# Shaping a minibinder against a VapC family toxin

The binder covered a patch of the toxin where short strands offered nonpolar side chains, bordered by helices and loops bearing charged residues and exposed backbone. The target was a VapC family toxin from a type II toxin-antitoxin system of Acidobacteriota, and the binder was a helical protein of 71 residues.

Target sequence: MNLLIDTDVLSFTYKKDSRSTLYESYLKENFLIISFMTLAELNLWTLRNNWGEKRKNNLAEFLKDYLVIYADEKLCEIWAEIKSDAHRKGRPIETADAWVAAVALMFNIPLVTNNRKHFENVGNLQIISEA

Starting binder sequence: RRLTVEELADSFSASLGRGGDPTERILESALETLRNRARRLSESGDDDSAEAVERAARDFIAQLLEQARRR

A model of the two together, with the target as the first chain:
Amino acid sequence: MNLLIDTDVLSFTYKKDSRSTLYESYLKENFLIISFMTLAELNLWTLRNNWGEKRKNNLAEFLKDYLVIYADEKLCEIWAEIKSDAHRKGRPIETADAWVAAVALMFNIPLVTNNRKHFENVGNLQIISEA
Amino acid sequence: RRLTVEELADSFSASLGRGGDPTERILESALETLRNRARRLSESGDDDSAEAVERAARDFIAQLLEQARRR
């Protein structure tokens, strides 16, 4: 399968958090994709924790196993549709989550997340969660 | 017989021409990602997972090419 990995699950895997075992089989046998937004959030994490060059390079090496999808005009259109629909339903979605959902919808692939509630109202989104 | 991921990618590149096409950029990135995954899985001796990942990547590339034709 092709799977979009949310930042939380990716972080569990990188840190070897105990929750990563719940997702191990999904990550081991599938082609893995992340949003540019996940890349941005990880970069912010390295800054907040004052990582030196060696630790940042280790993360960069880890990320080579993931296809990163960057924004283009089509993705911006999908993002806007998600945000507009969420607002109309009275269930607004956070900006970062909307970028992640947009990638999943663009390629019609499941999203693997430990934070199902953030995405459950996004139409046509397949969610895989062990939370 | 199934085409390898590389053969499928080569066919795509030939059909689209050259340049900064967004589909071509995603294809190049997907191939690099697959090569990195295959290398790591081979180093760990997990050939079954490497084969499963290759099949999934082939399916992604095929989907990518189909979407490009519809545009």

All structures and binding effects described here were computed, and only experiments could confirm them.

At the outset, binder helix 2 lay across target F31 and the stretch from K64 to I69. Binder helix 3 met the target's N-terminus, the region from K28 to I33, and L67 and F107. Each round made substitutions in the working design, meaning the best binder so far, and was judged against it.

## Helix 2 and the middle of the site

Round 1 introduced R37Y, which was strongly disfavored by the calculation. From helix 2, the arginine had hydrogen-bonded to the backbone of target L27, K28 and N30 while resting against L32 and D65. Tyrosine kept part of this arrangement but lost target N30 and L32. A rigid ring was probably less able than a flexible, positive side chain to reach the backbone at the end of this target helix.

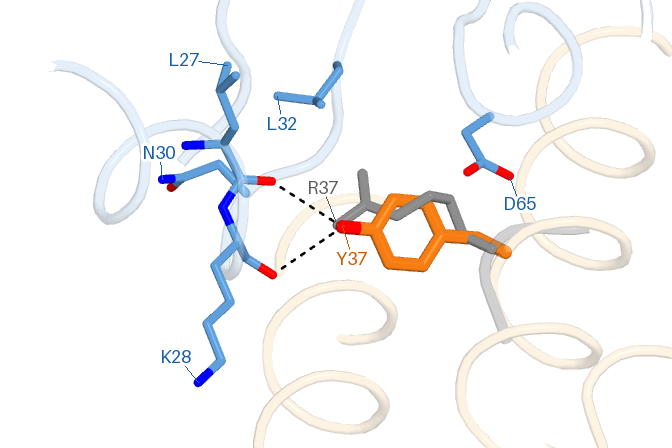
R37Y is shown with the old side chain in gray, the new one in orange, and target L27, K28, N30, L32 and D65 in blue. These views use one predicted model apiece and draw its polar contacts as dashes; the text counts only contacts that most of the models share.

Round 2 paired A30E with N36W, and the calculation disfavored the pair heavily. Binder A30 had sat against target F31 and L67, while binder N36 had hydrogen-bonded to the backbone of target K64. The variant could not be placed reliably on the target. A charge beside nonpolar residues or an oversized ring could each have been responsible.

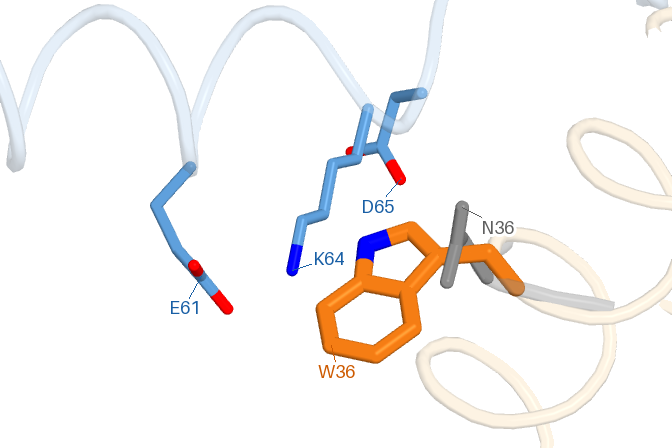
N36W is shown with target E61, K64 and D65.

In round 3, T33M and A56N were together disfavored by a wide margin. Binder T33 had nestled among target F31, D65, Y66 and L67, and binder A56, on helix 3, had touched target M1 and F31 and formed a backbone hydrogen bond to N2. Again no dependable model of the complex emerged. The larger side chains may have crowded the interface, but their effects could not be separated.

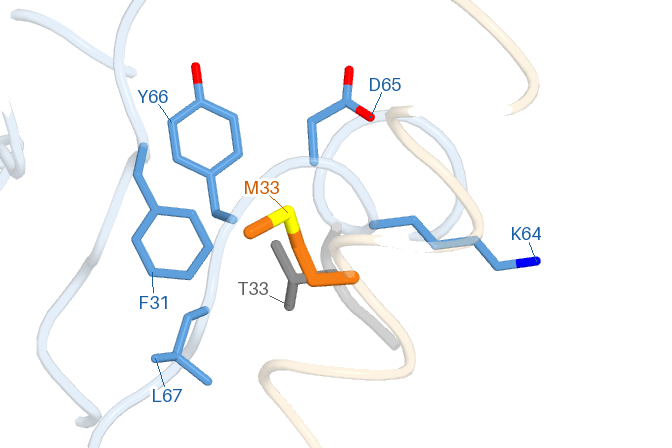
T33M appears alongside target F31, K64, D65, Y66 and L67.

## The rim around target Y70 and F107

Round 4 tested P22Y, near the start of helix 2, and it was favored by the calculation. Proline had only grazed target D72. Tyrosine lay against target Y70, A71, D72 and M106 and hydrogen-bonded to the backbone of Y70. The predicted gain probably came from extending the interface with a side chain that combined a broad ring and a polar tip. Y22 entered the working design.

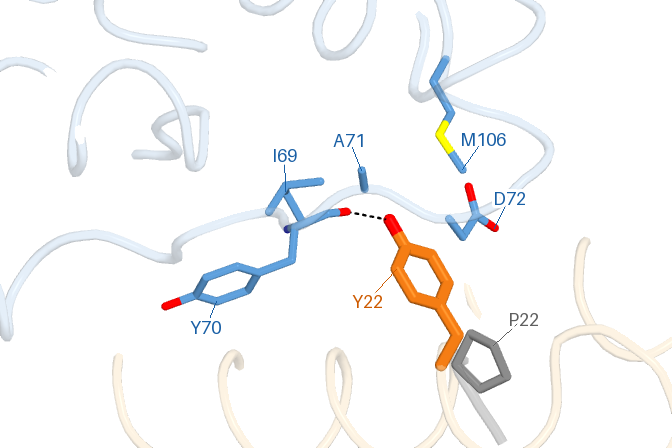
P22Y is shown with target I69, Y70, A71, D72 and M106.

The calculation was indifferent to R18K in round 5. Neither residue made a lasting contact with the target from this binder loop, and the charge was conserved. The working design kept R18.

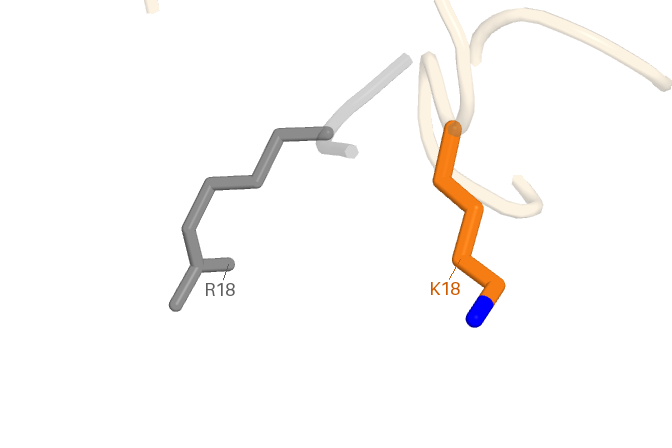
R18K is shown with the old binder overlaid on the new pose and no target residue near enough to draw.

Q63E, in round 6, was neither favored nor disfavored and was not retained. On helix 3, glutamine had hydrogen-bonded to the backbone of target F107, whereas glutamate found no stable partner. Binder R40 also lost its hydrogen bond to the backbone of target E61. Both bonds therefore appeared dispensable, as exposed hydrogen bonds often are when water can replace them.

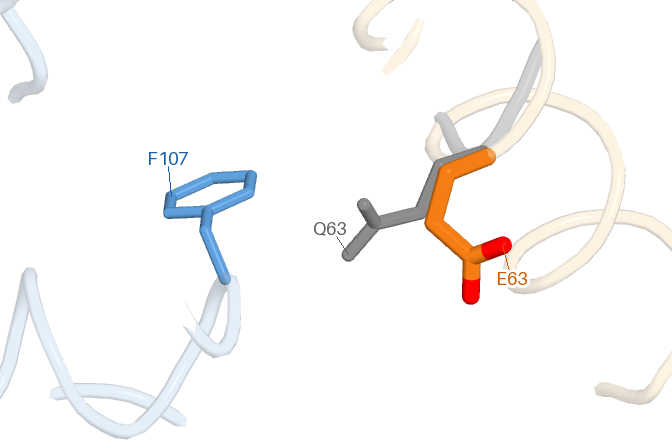
Q63E appears beside target F107.

Round 7 combined Y22L and L34F, a pairing that the calculation disfavored. Leucine at binder position 22 reached only target D72 and gave up the hydrogen bond to Y70. Binder position 34, also on helix 2, merely brushed target F31 before and after. Packing also lapsed between binder I26 and target I69, and between binder V53 and target E29.

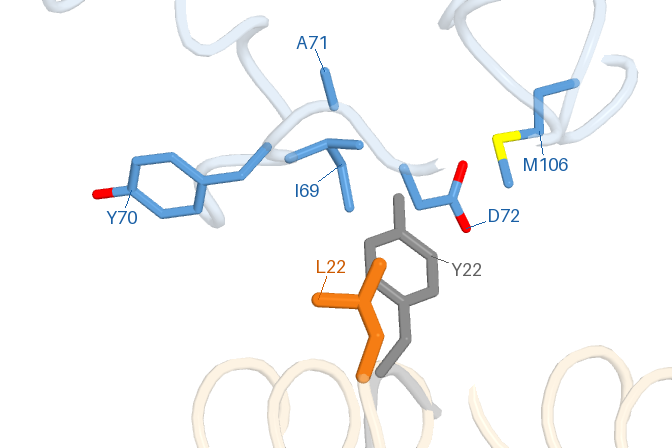
Y22L from round 7 is shown with target I69, Y70, A71, D72 and M106.

Round 8 made Y22L alone, and it was strongly disfavored. Leucine again touched only target D72, and binder R40 lost its hydrogen bond and salt bridge to target E61. This isolated the cost of replacing tyrosine and suggested that nonpolar character could not make up for its reach and hydrogen bonding. L34F may have softened the loss in round 7, though the contacts did not show how.

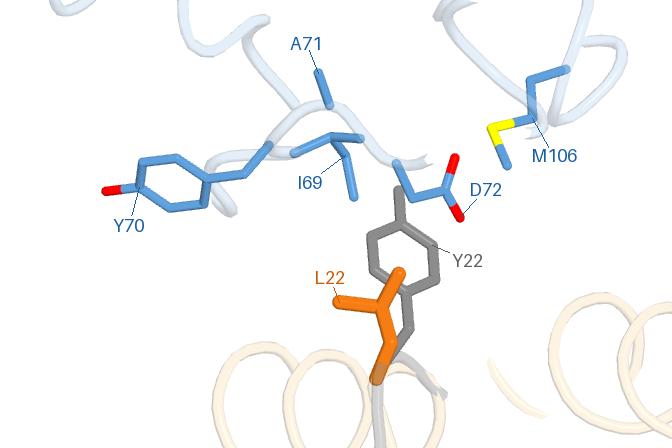
Y22L from round 8 is shown with target I69, Y70, A71, D72 and M106.

## The nonpolar pocket and its surroundings

Round 9 brought Y22W together with F60I, and the calculation sharply disfavored the result. Binder F60, on helix 3, had occupied a pocket formed by target N2, F31, I33, L67 and F107, and isoleucine no longer reached L67. Tryptophan hydrogen-bonded to the backbone of target Y70 and A71 but packed only against D72. Binder L64 gained contact with target F107, while binder N36, R40 and S49 each lost an interaction. Neither substitution could be blamed individually.

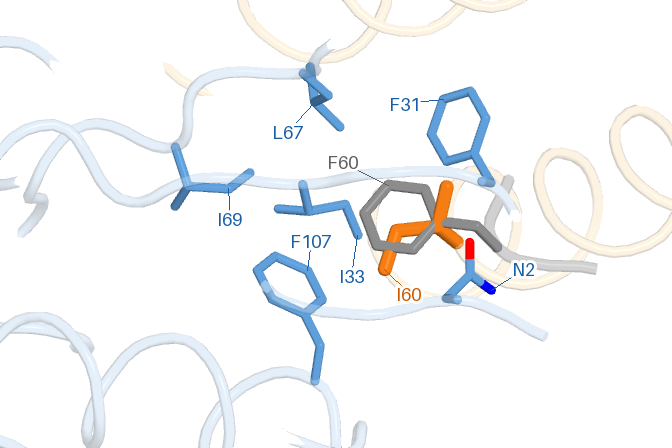
F60I is shown among target N2, F31, I33, L67, I69 and F107.

F60V, the sole substitution of round 10, was also strongly disfavored. Valine touched only target N2, leaving the nonpolar walls of the pocket, and binder N36 ceased to rest on target K64. The pocket seemed to require a side chain large enough to span it.

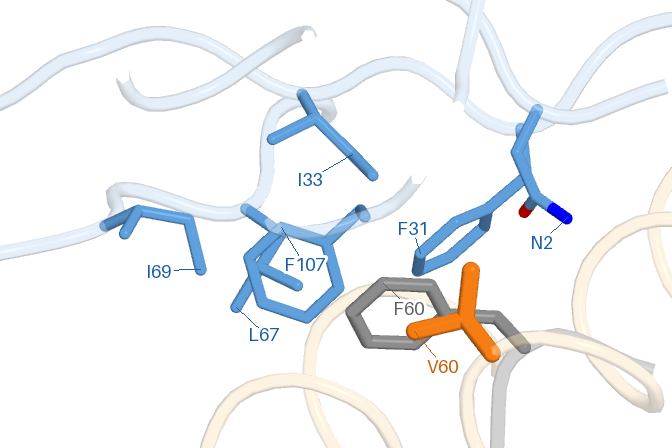
F60V is shown among target N2, F31, I33, L67, I69 and F107.

Round 11 tried S49K, for which the calculation showed no real preference. Serine, early in helix 3, had touched target K28, and lysine reached E29 as well. Binder Q67 gained a hydrogen bond to the backbone of target M106, but binder V53 parted from target E29. These changes may have offset each other, and S49 stayed.

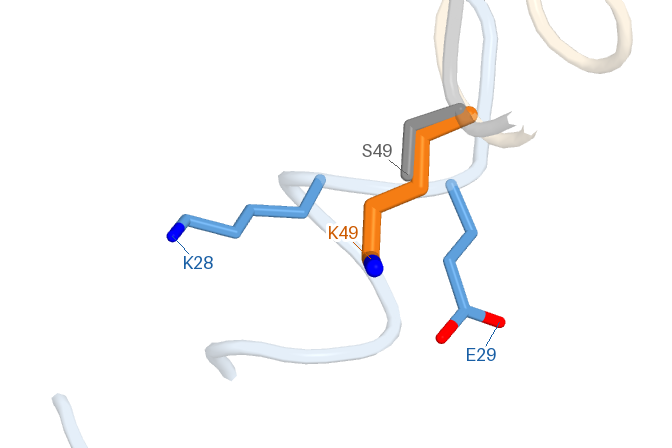
S49K appears with target K28 and E29.

In round 12, A30W was disfavored by the calculation. In the working design, this helix 2 alanine lay against target L67. Tryptophan met target F31 instead, while binder F60 lost F31 and binder V53 lost target E29. The large ring may have competed for surface that binder F60 already covered.

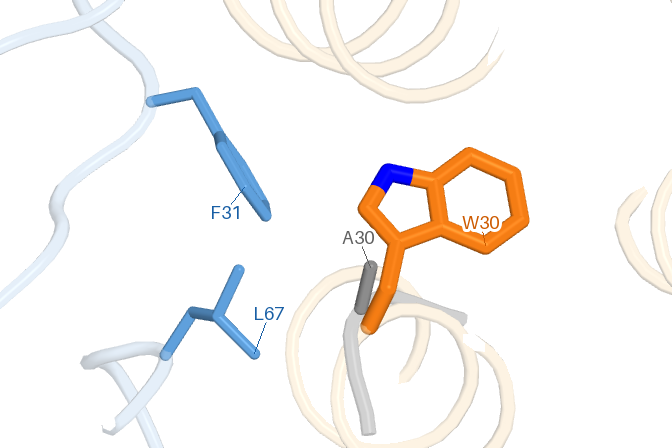
A30W appears with target F31 and L67.

Round 13 joined R18K to R71Q and left the prediction essentially unchanged, so neither was kept. Binder position 18 still had no persistent partner on the target. At the binder's C-terminus, glutamine gave up the arginine's salt bridge to target D72, suggesting that this peripheral charge pair contributed little.

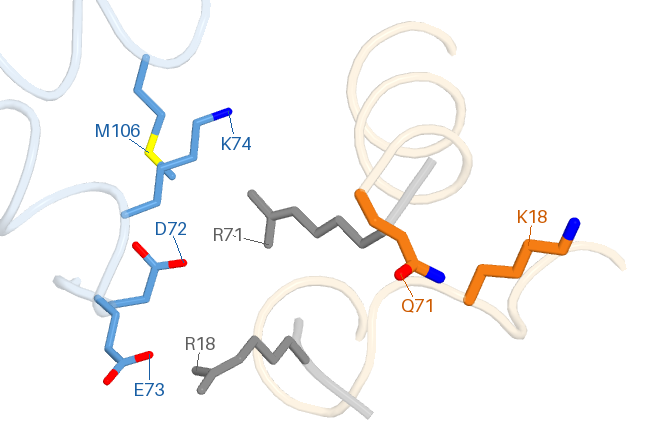
R71Q and R18K are shown with target D72, E73, K74 and M106.

The substitution in round 14, F60P, was heavily disfavored. Proline held none of phenylalanine's pocket contacts, and the binder shifted on the target. Binder S49 separated from target K28, as did binder A56 from target M1 and N2. Besides emptying the pocket, proline may have distorted helix 3, since it lacks the backbone NH used in helical hydrogen bonding.

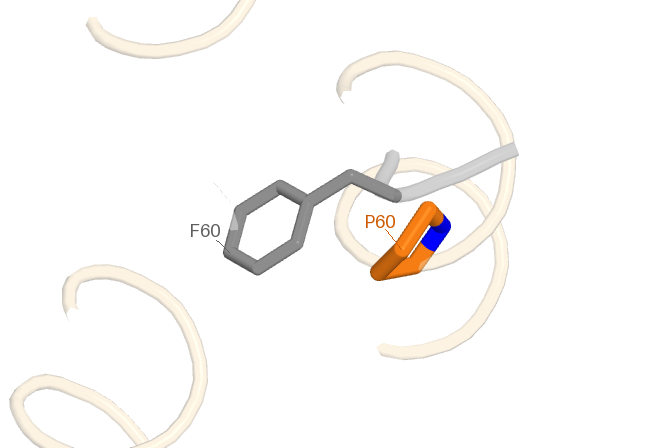
F60P is shown with the old binder overlaid on the new pose and no target residue near enough to draw.

Round 15 combined Y22F and F60L, which the calculation disfavored by a large margin. Phenylalanine at binder position 22 still lay against target Y70 and D72, but lost A71, M106 and the backbone hydrogen bond. In the pocket, leucine retained only target F31 and F107. Binder R40 and V53 also lost interactions with target E61 and E29, respectively. Both seemingly conservative substitutions thinned the interface, although their shares of the penalty were unknown.

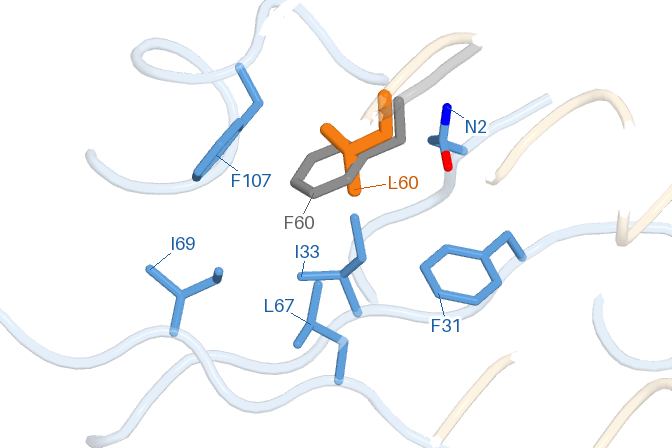
F60L is shown among target N2, F31, I33, L67, I69 and F107.

## The backbone around target N30 and the N-terminus

Round 16 introduced R37K and A52S, and the pair was favored by the calculation. Lysine preserved the hydrogen bonds to the backbone of target L27 and N30 and the contact with D65, while releasing K28 and L32. On helix 3, alanine had scarcely reached target E29, but serine hydrogen-bonded to its backbone. Binder L41 and D46 settled against target K28, whereas binder N36 lost its hydrogen bond to target K64 and binder R40 its links to target E61.

Unlike tyrosine in round 1, lysine kept both the positive charge and the bond to target N30, which may explain why it was accommodated. Neither substitution was tested alone, so the gain belonged to the pair, and both entered the working design.

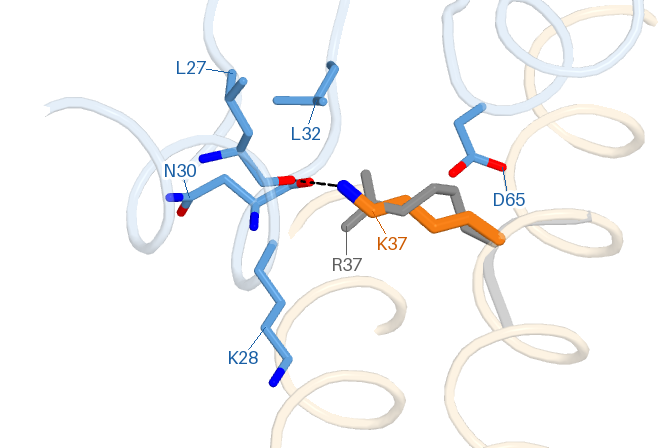
R37K is shown with target L27, K28, N30, L32 and D65.

Round 17 tested A56M, and the calculation disfavored it. Methionine kept alanine's contact with target M1 and its backbone hydrogen bond to N2, and added packing against F31. These contacts did not explain the decline, although a long side chain may have been strained where the two backbones ran close together.

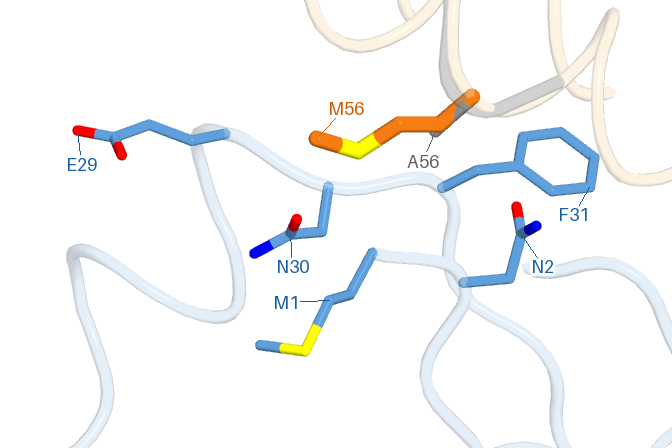
A56M appears with target M1, N2, E29, N30 and F31.

## The interface as a whole

The best design came from round 16 and carried P22Y, R37K and A52S. The calculation strongly favored it over the starting binder and modelled its interface with confidence.

Final binder sequence: RRLTVEELADSFSASLGRGGDYTERILESALETLRNKARRLSESGDDDSAESVERAARDFIAQLLEQARRR

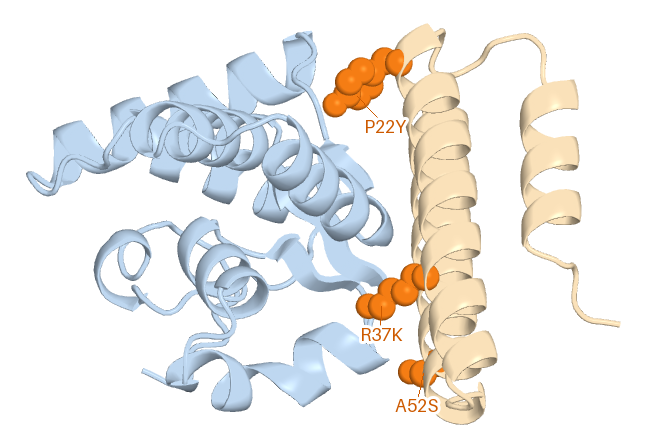
The whole final complex is shown with the target in pale blue, the binder in pale orange, and side chains that differ from the start as orange spheres.

The predictions favored a binder with two aromatic anchors: F60 in the pocket lined by target F31, I33, L67 and F107, and Y22 lying along target Y70 to D72 with a hydrogen bond to the backbone. They also favored polar side chains able to reach the target backbone from L27 to N30, best supplied by the combination of a flexible, positive K37 and a small S52. Compact residues were preferred at binder A30 and A56, and possibly at T33 and N36, which were changed only in pairs.

The changes to avoid, according to the predictions, were smaller aliphatic residues or proline at binder position 60, leucine at 22, tyrosine at 37, and added bulk at 30 or 56. The substitutions tried at binder positions 18, 49, 63 and 71 made little difference to predicted binding.